Client: The target is arginine--tRNA ligase from an Actinomycetes bacterium, possibly just one domain.

Target sequence: MRNVTPIIEHTAERELAMRVLQFDSAFWDTLDKYSPHRLCTYLYDLASSFSSFYEQCSVLKADSQDQRNSRLMLCDLTARVMQAGLGVLGIEAPEQM

Starting antibody Fv, numbered sequentially along each chain: VH: EVQLVESGGGLVQPGGSLRLSCATSGFTFSEYQMSWVRQPPGKALEWLGFIDSLRYGETTEYSASVKGRFSISRDNSQSILYLQMNTLRAEDSATYYCARGNKLYYDMDYWGQGTSVTVSS VL: DIVMTQSPSSLAVSAGEKVTMSCKSSQSLLSLLGLYDRLAWYQQKPGQSPKLLIYWASNRESGVPDRFTGSGSGTDFTLTINGVQAEDLAVYYCKQNIRGHTFGGGTKLELK

Predicted complex (target, then binder):
Amino acid sequence: MRNVTPIIEHTAERELAMRVLQFDSAFWDTLDKYSPHRLCTYLYDLASSFSSFYEQCSVLKADSQDQRNSRLMLCDLTARVMQAGLGVLGIEAPEQM
Amino acid sequence: EVQLVESGGGLVQPGGSLRLSCATSGFTFSEYQMSWVRQPPGKALEWLGFIDSLRYGETTEYSASVKGRFSISRDNSQSILYLQMNTLRAEDSATYYCARGNKLYYDMDYWGQGTSVTVSS
Amino acid sequence: DIVMTQSPSSLAVSAGEKVTMSCKSSQSLLSLLGLYDRLAWYQQKPGQSPKLLIYWASNRESGVPDRFTGSGSGTDFTLTINGVQAEDLAVYYCKQNIRGHTFGGGTKLELK
Repeated sequence: MRNVTPIIEHTAERELAMRVLQFDSAFWDTLDKYSPHRLCTYLYDLASSFSSFYEQCSVLKADSQDQRNSRLMLCDLTARVMQAGLGVLGIEAPEQM
Repeated sequence: EVQLVESGGGLVQPGGSLRLSCATSGFTFSEYQMSWVRQPPGKALEWLGFIDSLRYGETTEYSASVKGRFSISRDNSQSILYLQMNTLRAEDSATYYCARGNKLYYDMDYWGQGTSVTVSS
Repeated sequence: DIVMTQSPSSLAVSAGEKVTMSCKSSQSLLSLLGLYDRLAWYQQKPGQSPKLLIYWASNRESGVPDRFTGSGSGTDFTLTINGVQAEDLAVYYCKQNIRGHTFGGGTKLELK
């Protein structure tokens, strides 16, 4: 995925890409404000954008190999961000009863 | 058209208080992080703090230089940003700007014209 | 606290010349995913409010002429003006936004 050229043609692709790029701000704001709610809100929005992208921008039905690779890159980046964000929230969660 | 207009500047004695306003139009105010920045005459820009968007809880962050003395608030129904300045000192004399944070990269993409504050005896 | 150091404090050049100015951060400004640096450049002409030129170290804001180029990564950043024009007379500030915001001290550009 590292050598994939982004192809952003659909509104859902653009929204997902922009959400992924916003992770750094969500992380540092959460840390600086001691507010896991900020990161939760971000992850909800990311998941919503990904659902829209998944429904409207099928990787398997891409018009070209370059478009398919671009969509796979967005999937991979989204998964990495989700995993990192949920990991941080797991640290912030209250202890189990 | 995005517009930001500061008001409320003036002359105030040391130890005094002053509230600045920033009237905004041309964008959905509640969706944006908003900042206050000051510039003493002939000196560099200094960021003072921001208040976050409604979606992110309207939480505030301040520079160390003003934390505890200044307070940022917003009225989303009127699209007005406020800066409450307490315990003013001579070094607080500056032009005060409000600025809008970009939704994606958060650097300040639109600025007001500024309002002047002078703190002297 | 992140300290932003700009150099030189001022410089004078002839119209049409290439100008470079430096910004150094006390900490890395590289984002967690490594996709961009959280460094901006601003222009402030005499008597005017600041204007955003560059975000994420190298991305020109809409309407900014392509003679303005931002470069660098991590802690060392450069603003380059290729072919300085009279309207470029201003003070230029770099700014980090990874932890709050911090402006550099500015670089004043004058034409000879």

Consultant: Every structure and binding outcome here is a computational prediction, with nothing measured.

Client: The first mutant combines heavy-chain Phe50 to Tyr in CDR-H2 with light-chain Ser31 to Tyr in CDR-L1 and Trp56 to Tyr in CDR-L2. The originals pack against target Lys33, Asp24 and Leu21, respectively. What happens?

Consultant: Predicted affinity is much lower, and no reliable pose emerges. Tyrosine may be too bulky in place of the small serine, but the mutations cannot be judged separately.

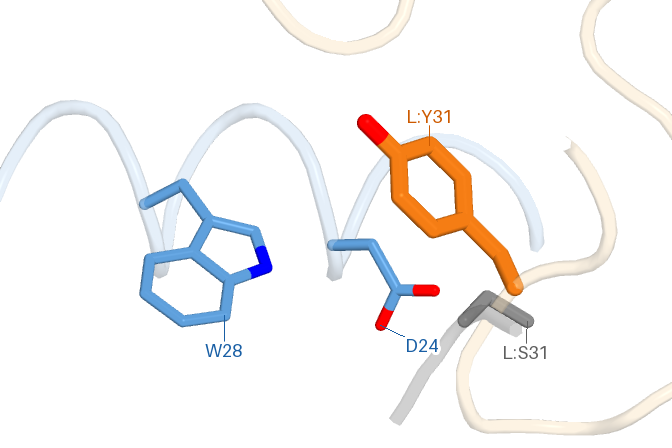
Light-chain Ser31 to Tyr near target Asp24 and Trp28, with the old side chain gray, the new one orange and target residues blue. The close-ups each come from a single predicted structure, whose polar contacts are dashed; the text goes by what most predictions agree on, which may be fewer bonds.

Client: Back on the starting design, what about heavy-chain Tyr106 to Asn in CDR-H3, with light-chain Ser31 to Gly and Arg38 to Phe in CDR-L1? Tyr106 and Arg38 touch target Ser25, Ser31 touches target Asp24, and Arg38 forms a salt bridge with that aspartate.

Consultant: This gives much lower predicted affinity and an uncertain placement. Phenylalanine cannot pair with an acid, which may contribute.

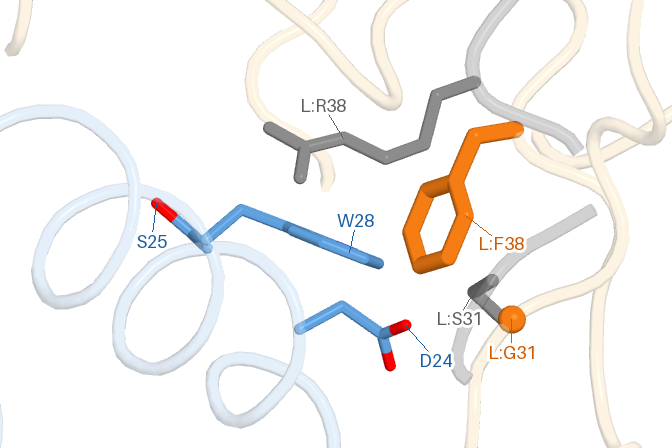
Light-chain Arg38 to Phe and Ser31 to Gly near target Asp24, Ser25 and Trp28.

Client: And at those same positions, heavy-chain Tyr106 to Ile with light-chain Ser31 to Thr and Arg38 to Tyr?

Consultant: Again predicted affinity is far lower, with no dependable pose. Both mutants remove the positive charge facing target Asp24, a plausible shared cause, though both also lose the heavy-chain tyrosine.

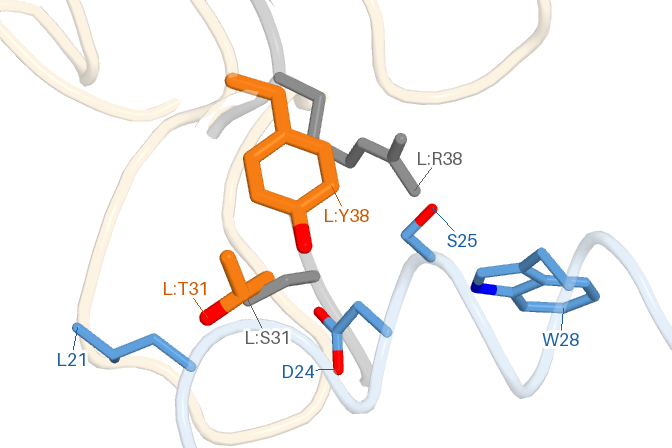
Light-chain Arg38 to Tyr and Ser31 to Thr near target Leu21, Asp24 and Ser25.

Client: Next is heavy-chain Lys103 to Ser in CDR-H3, with light-chain Gly100 to Leu and His101 to Arg in CDR-L3. Only Lys103 has a steady contact, a backbone hydrogen bond to target Gln22.

Consultant: Predicted affinity is about the same, so the starting design remains the current lead. Serine keeps the bond, presumably because it needs no particular side chain. Leu100 only grazes target Asp32, and Arg101 makes no lasting contact.

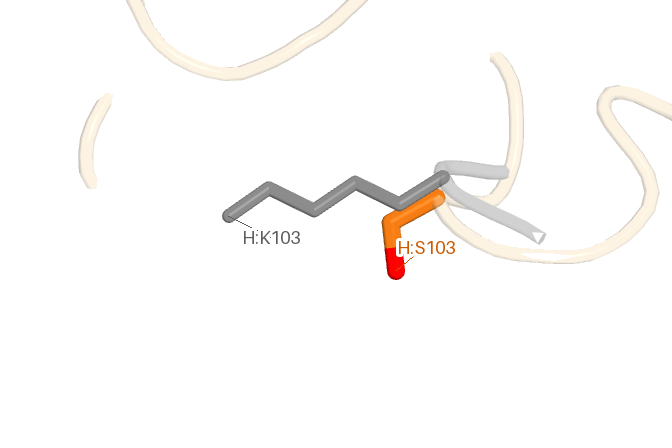
Heavy-chain Lys103 to Ser, with no target residue close enough to draw.

Client: How about heavy-chain Asn102 to Gly, with light-chain Leu32 to Val and Arg38 to Lys? Asn102 has no steady contact. Leu32, in CDR-L1, packs against target Phe23 and Phe27, with a backbone hydrogen bond to target Asp24, Arg38's salt-bridge partner.

Consultant: The mutant has far lower predicted affinity and cannot be placed with confidence. Keeping the charge with lysine is not enough in this combination. Valine may also be too short for the aromatic patch.

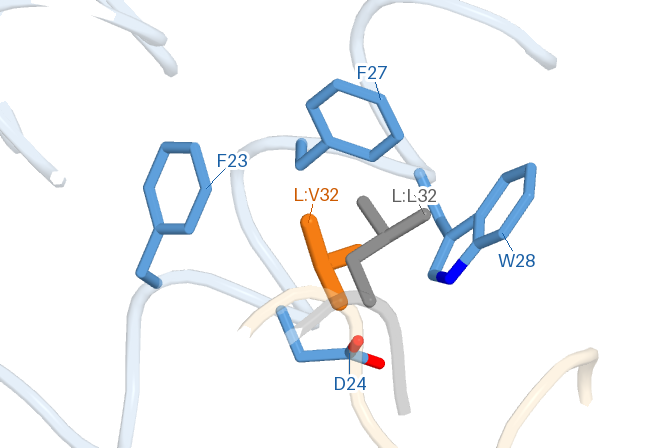
Light-chain Leu32 to Val beside target Phe23, Asp24, Phe27 and Trp28.

Client: What does heavy-chain Phe50 to Arg do alone? The ring lies against target Lys33.

Consultant: Predicted affinity is higher, and this becomes the current lead. Arg50 forms a salt bridge with target Asp29, which probably outweighs having a like charge near Lys33. It may also offset the acidic heavy-chain Asp52, which sits close to Asp29.

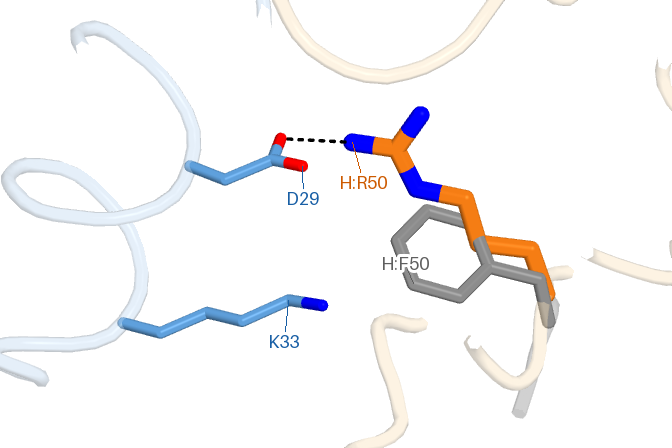
Heavy-chain Phe50 to Arg beside target Asp29 and Lys33.

Client: On that lead, consider heavy-chain Tyr56 to His with light-chain Leu35 to Gly and Arg99 to His. Tyr56, in CDR-H2, rests on target Arg38 and Thr41, and Leu35, in CDR-L1, on target Met1 and Leu21. Arg99, in CDR-L3, lies against target Trp28 and pairs with target Asp32.

Consultant: Much lower predicted affinity results, and the pose is unresolved. All three side chains shrink, and histidine is mostly uncharged, so both packing and a salt bridge are plausibly lost.

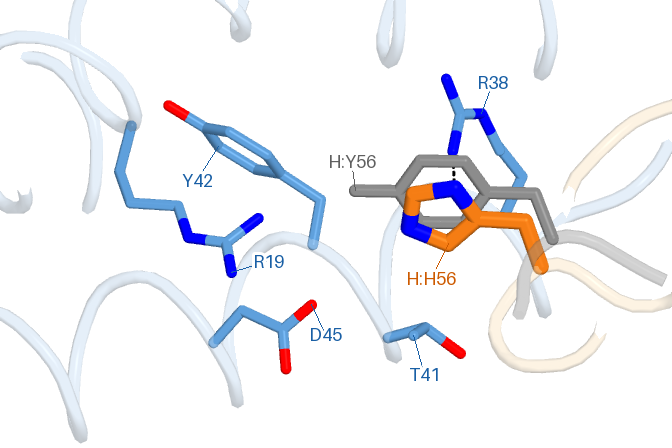
Heavy-chain Tyr56 to His near target Arg38, Thr41 and Tyr42.

Client: And heavy-chain Arg55 to Ser? This CDR-H2 arginine packs against target Thr41 and forms a salt bridge with target Asp45.

Consultant: It leaves predicted affinity lower. Serine loses the salt bridge and hardly reaches Thr41, suggesting that this position needs length and positive charge.

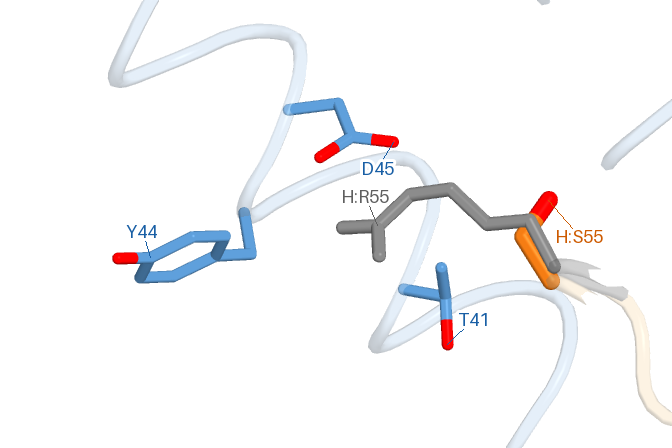
Heavy-chain Arg55 to Ser near target Thr41, Tyr44 and Asp45.

Client: What about light-chain Tyr36 to Phe in CDR-L1? The tyrosine packs against target Leu21 and hydrogen-bonds to its backbone.

Consultant: Predicted affinity comes out lower. The ring still meets Leu21, but the hydrogen bond goes with the hydroxyl, and leaving that backbone without a replacement partner is a likely cost. Light-chain Ser31, Arg38 and Arg99 also lose some packing.

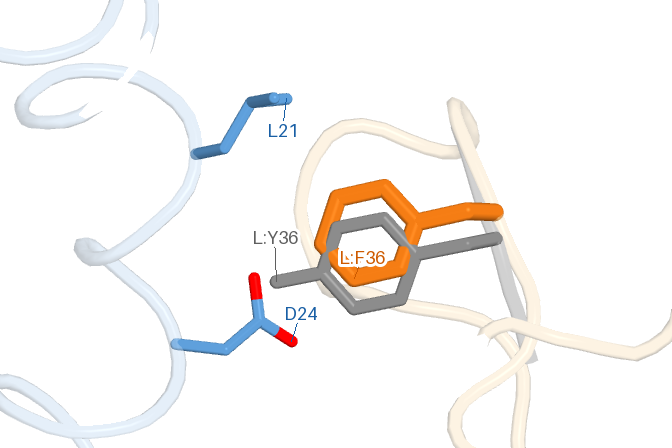
Light-chain Tyr36 to Phe near target Leu21 and Asp24.

Client: Now take heavy-chain Thr59 to Trp, with light-chain Ser31 to Arg and Leu32 to Asn. Thr59, in CDR-H2, hydrogen-bonds to target Lys33. Ser31 and Leu32 touch target Asp24, and Leu32 also covers target Phe23 and Phe27.

Consultant: Compared with the current lead, predicted affinity is far lower, without a trustworthy pose. Polar asparagine seems ill suited to the phenylalanines, and either enlarged side chain could crowd the interface.

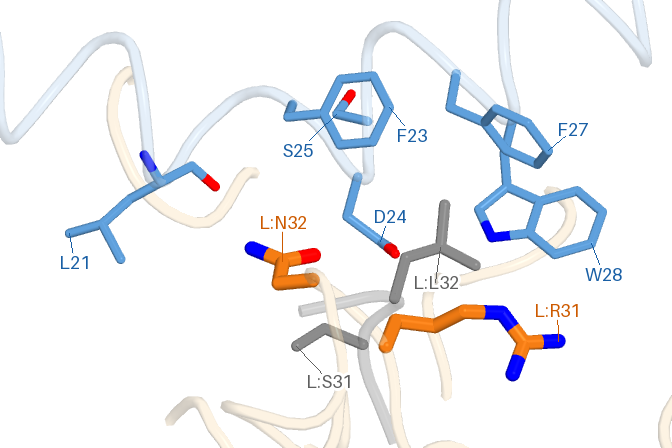
Light-chain Leu32 to Asn and Ser31 to Arg, laid onto the earlier design's pose near target Phe23, Asp24 and Phe27.

Client: What if light-chain Leu32 to Ile is the only mutation, on that same patch?

Consultant: Predicted affinity is essentially unchanged, and the current lead stays. Isoleucine retains the packing and the backbone hydrogen bond, so a similarly sized hydrophobic side chain appears to serve equally well.

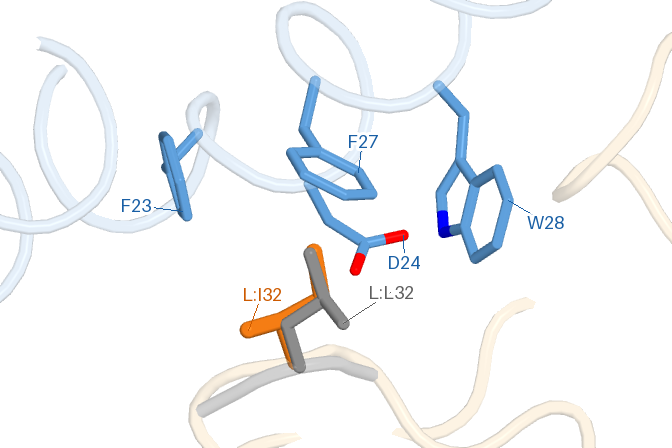
Light-chain Leu32 to Ile beside target Phe23, Asp24 and Phe27.

Client: Suppose light-chain Leu32 to Ile comes with light-chain Tyr36 to Ile and heavy-chain Gly57 to Arg. Tyr36 holds target Leu21, while Gly57, in CDR-H2, has no steady contact.

Consultant: Together they give higher predicted affinity, and all three enter the current lead. Arg57 packs against target His37. Ile32 keeps its packing but loses its backbone bond, and Ile36 only brushes Leu21. However, light-chain Arg38 now hydrogen-bonds to the Leu21 backbone, perhaps supplying what the Phe36 mutant lacks. Heavy-chain Leu104 and Tyr106 also gain contact with target Gln22. No single mutation can take the credit.

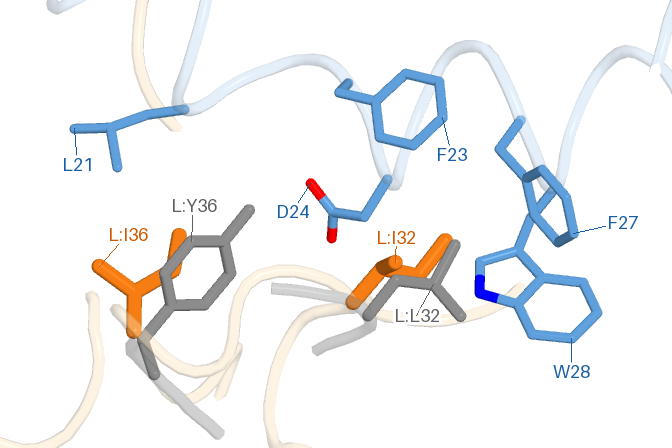
Light-chain Leu32 to Ile and Tyr36 to Ile near target Leu21, Phe23 and Phe27.

Client: From there, what about heavy-chain Arg50 to Asn and Arg57 to Asp, with light-chain Arg99 to Lys? These arginines meet target Asp29, His37, and the Trp28 and Asp32 pair, respectively.

Consultant: Predicted affinity is much lower, and the binding position is unclear. Asparagine cannot maintain the Asp29 salt bridge, and lysine may cover Trp28 less well than arginine's flat end does.

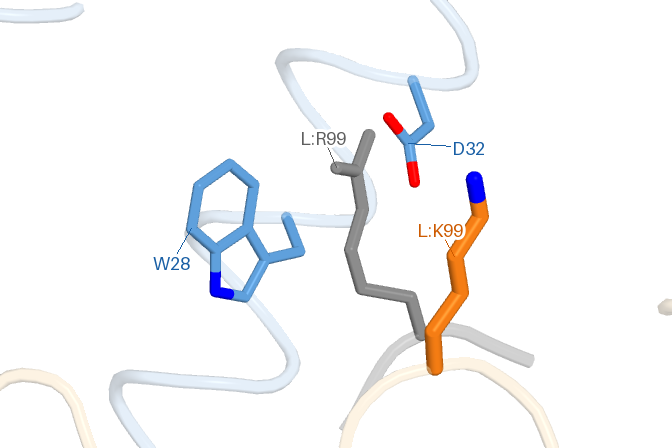
Light-chain Arg99 to Lys beside target Trp28 and Asp32.

Client: Another mutant has light-chain Leu33 to Met, Arg38 to Tyr and Arg99 to Leu. Leu33, in CDR-L1, packs against target Val20 and Val81, while the arginines pair with target Asp24 and Asp32.

Consultant: Here predicted affinity is far lower, with no convincing pose. Neither replacement for arginine can form a salt bridge, which probably matters more than the modest change to methionine.

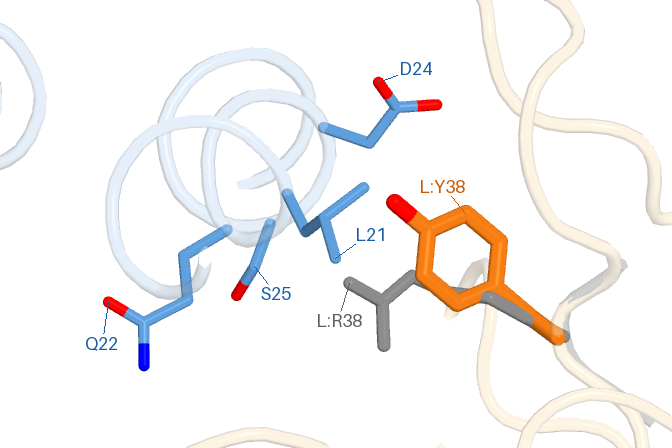
Light-chain Arg38 to Tyr near target Leu21, Asp24 and Ser25.

Client: What of heavy-chain Tyr56 to Thr and Arg57 to Trp, with light-chain Ser31 to Thr? Tyr56 touches target Arg38 and Thr41, Arg57 touches target His37, and Ser31 touches target Asp24.

Consultant: That combination has much lower predicted affinity and no settled placement. Threonine probably cannot replace the tyrosine's broad packing surface, although the other mutations may share responsibility.

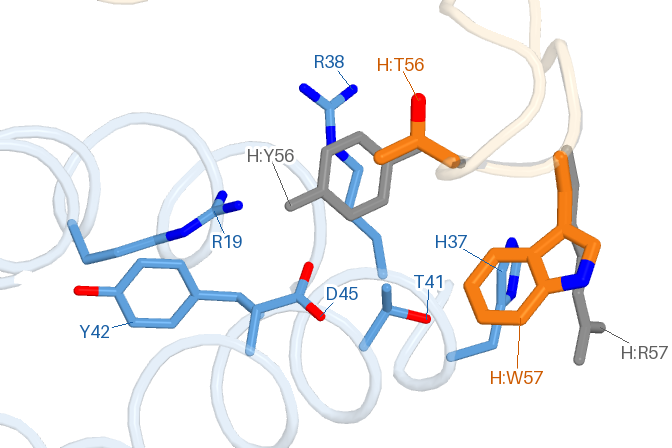
Heavy-chain Tyr56 to Thr and Arg57 to Trp near target His37, Arg38 and Thr41.

Client: And light-chain Leu33 to Ile, Arg38 to Gly and Arg99 to Asp, at the positions facing the target's valines, Asp24 and Asp32?

Consultant: Predicted affinity ends up far lower, and the complex is not reliably modelled. Both salt bridges become impossible, and the new aspartate would likely repel target Asp32.

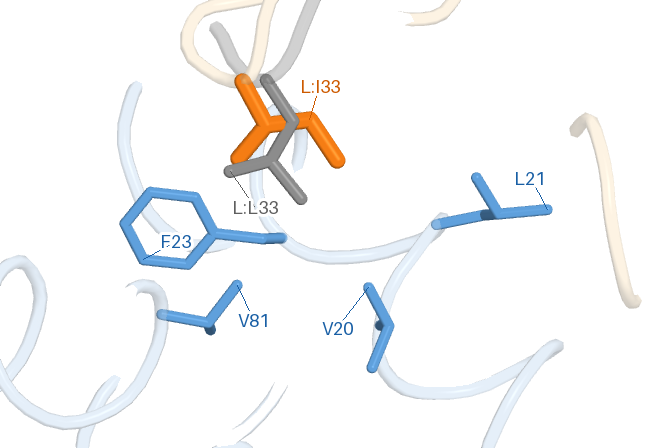
Light-chain Leu33 to Ile near target Val20, Phe23 and Val81.

Client: How about heavy-chain Arg55 to His and Arg57 to Lys, with light-chain Leu33 to Phe? Arg55 pairs with target Asp45, Arg57 rests on target His37, and Leu33 on target Val20 and Val81.

Consultant: The result is lower predicted affinity. His55 offers Asp45 a hydrogen bond in place of the salt bridge, consistent with the serine mutant's suggestion that charge matters. Lys57 still meets His37, while Phe33 trades Val20 for target Phe23 and Arg80. Heavy-chain Asp52 also loses a salt bridge with target Arg38, so the cost may be shared.

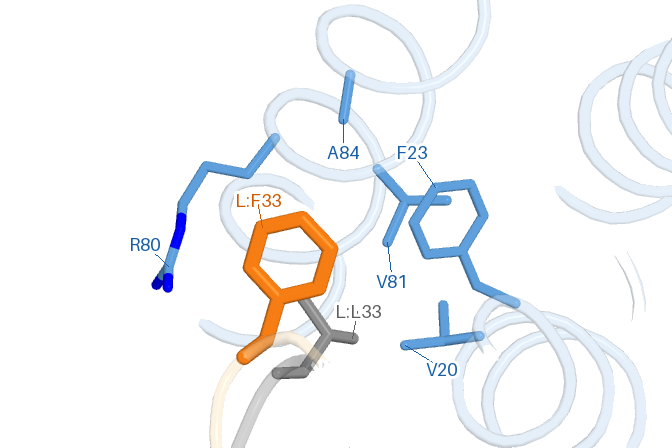
Light-chain Leu33 to Phe near target Val20, Phe23, Arg80 and Val81.

Client: What about heavy-chain Ser53 to Met in CDR-H2, with light-chain Glu61 to Tyr in CDR-L2 and His101 to Arg in CDR-L3? None of the originals steadily touches the target.

Consultant: Predicted affinity is higher, making this the current lead. The new side chains make no steady target contact either, so the contacts do not explain the gain.

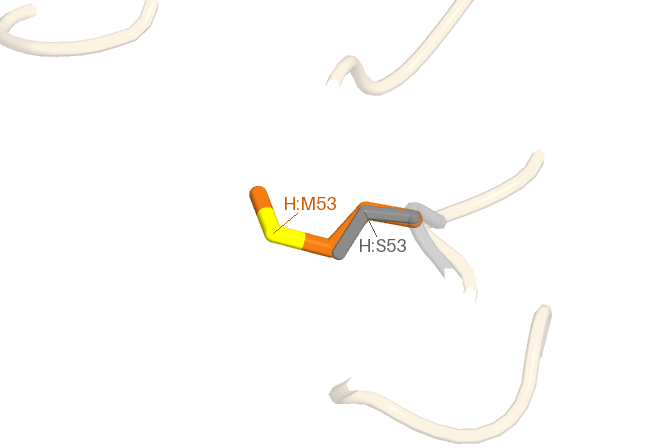
Heavy-chain Ser53 to Met, with no target residue close enough to draw.

Client: Which design is best overall?

Consultant: That last mutant, with a confidently modelled interface and much higher predicted affinity than the start. It carries heavy-chain Arg50, Met53 and Arg57, and light-chain Ile32, Ile36, Tyr61 and Arg101.

Final sequence: VH: EVQLVESGGGLVQPGGSLRLSCATSGFTFSEYQMSWVRQPPGKALEWLGRIDMLRYRETTEYSASVKGRFSISRDNSQSILYLQMNTLRAEDSATYYCARGNKLYYDMDYWGQGTSVTVSS VL: DIVMTQSPSSLAVSAGEKVTMSCKSSQSLLSILGLIDRLAWYQQKPGQSPKLLIYWASNRYSGVPDRFTGSGSGTDFTLTINGVQAEDLAVYYCKQNIRGRTFGGGTKLELK

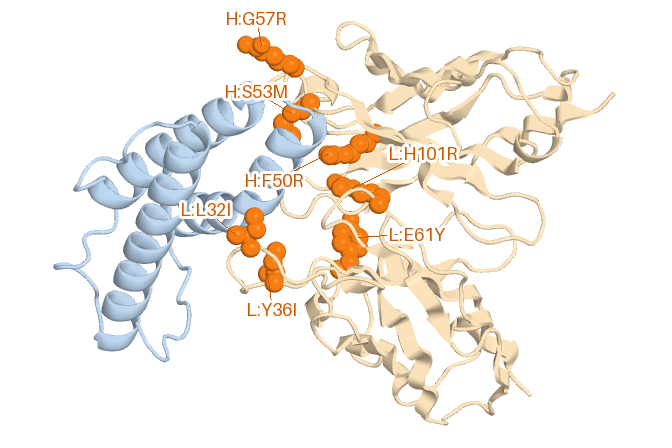
The whole final complex, with the target pale blue, the binder pale orange and side chains that differ from the start as orange spheres.

Client: So what does this target want from a binder?

Consultant: The predictions favor arginines facing the aspartates on its helices: heavy-chain Arg50 and Arg55 for target Asp29 and Asp45, and light-chain Arg38 and Arg99 for target Asp24 and Asp32. Single mutations support the heavy-chain pair, while the light-chain evidence comes only from combinations.

They also favor hydrophobic packing: leucine or isoleucine at light-chain 32 against target Phe23 and Phe27, light-chain Leu33 against the target's valines, and light-chain Leu35 and Trp56 against target Leu21, whose backbone seems to need a hydrogen-bond partner. Heavy-chain Tyr56 and Arg57 cover target His37, Arg38 and Thr41, while CDR-H3 holds target Gln22 largely through backbone bonds.

They argue against removing those salt bridges, shrinking the packing side chains or making them polar, and replacing several contact residues at once. Every mutant that alters light-chain Ser31 has much lower predicted affinity, so keeping it is prudent, though its own contribution is never isolated.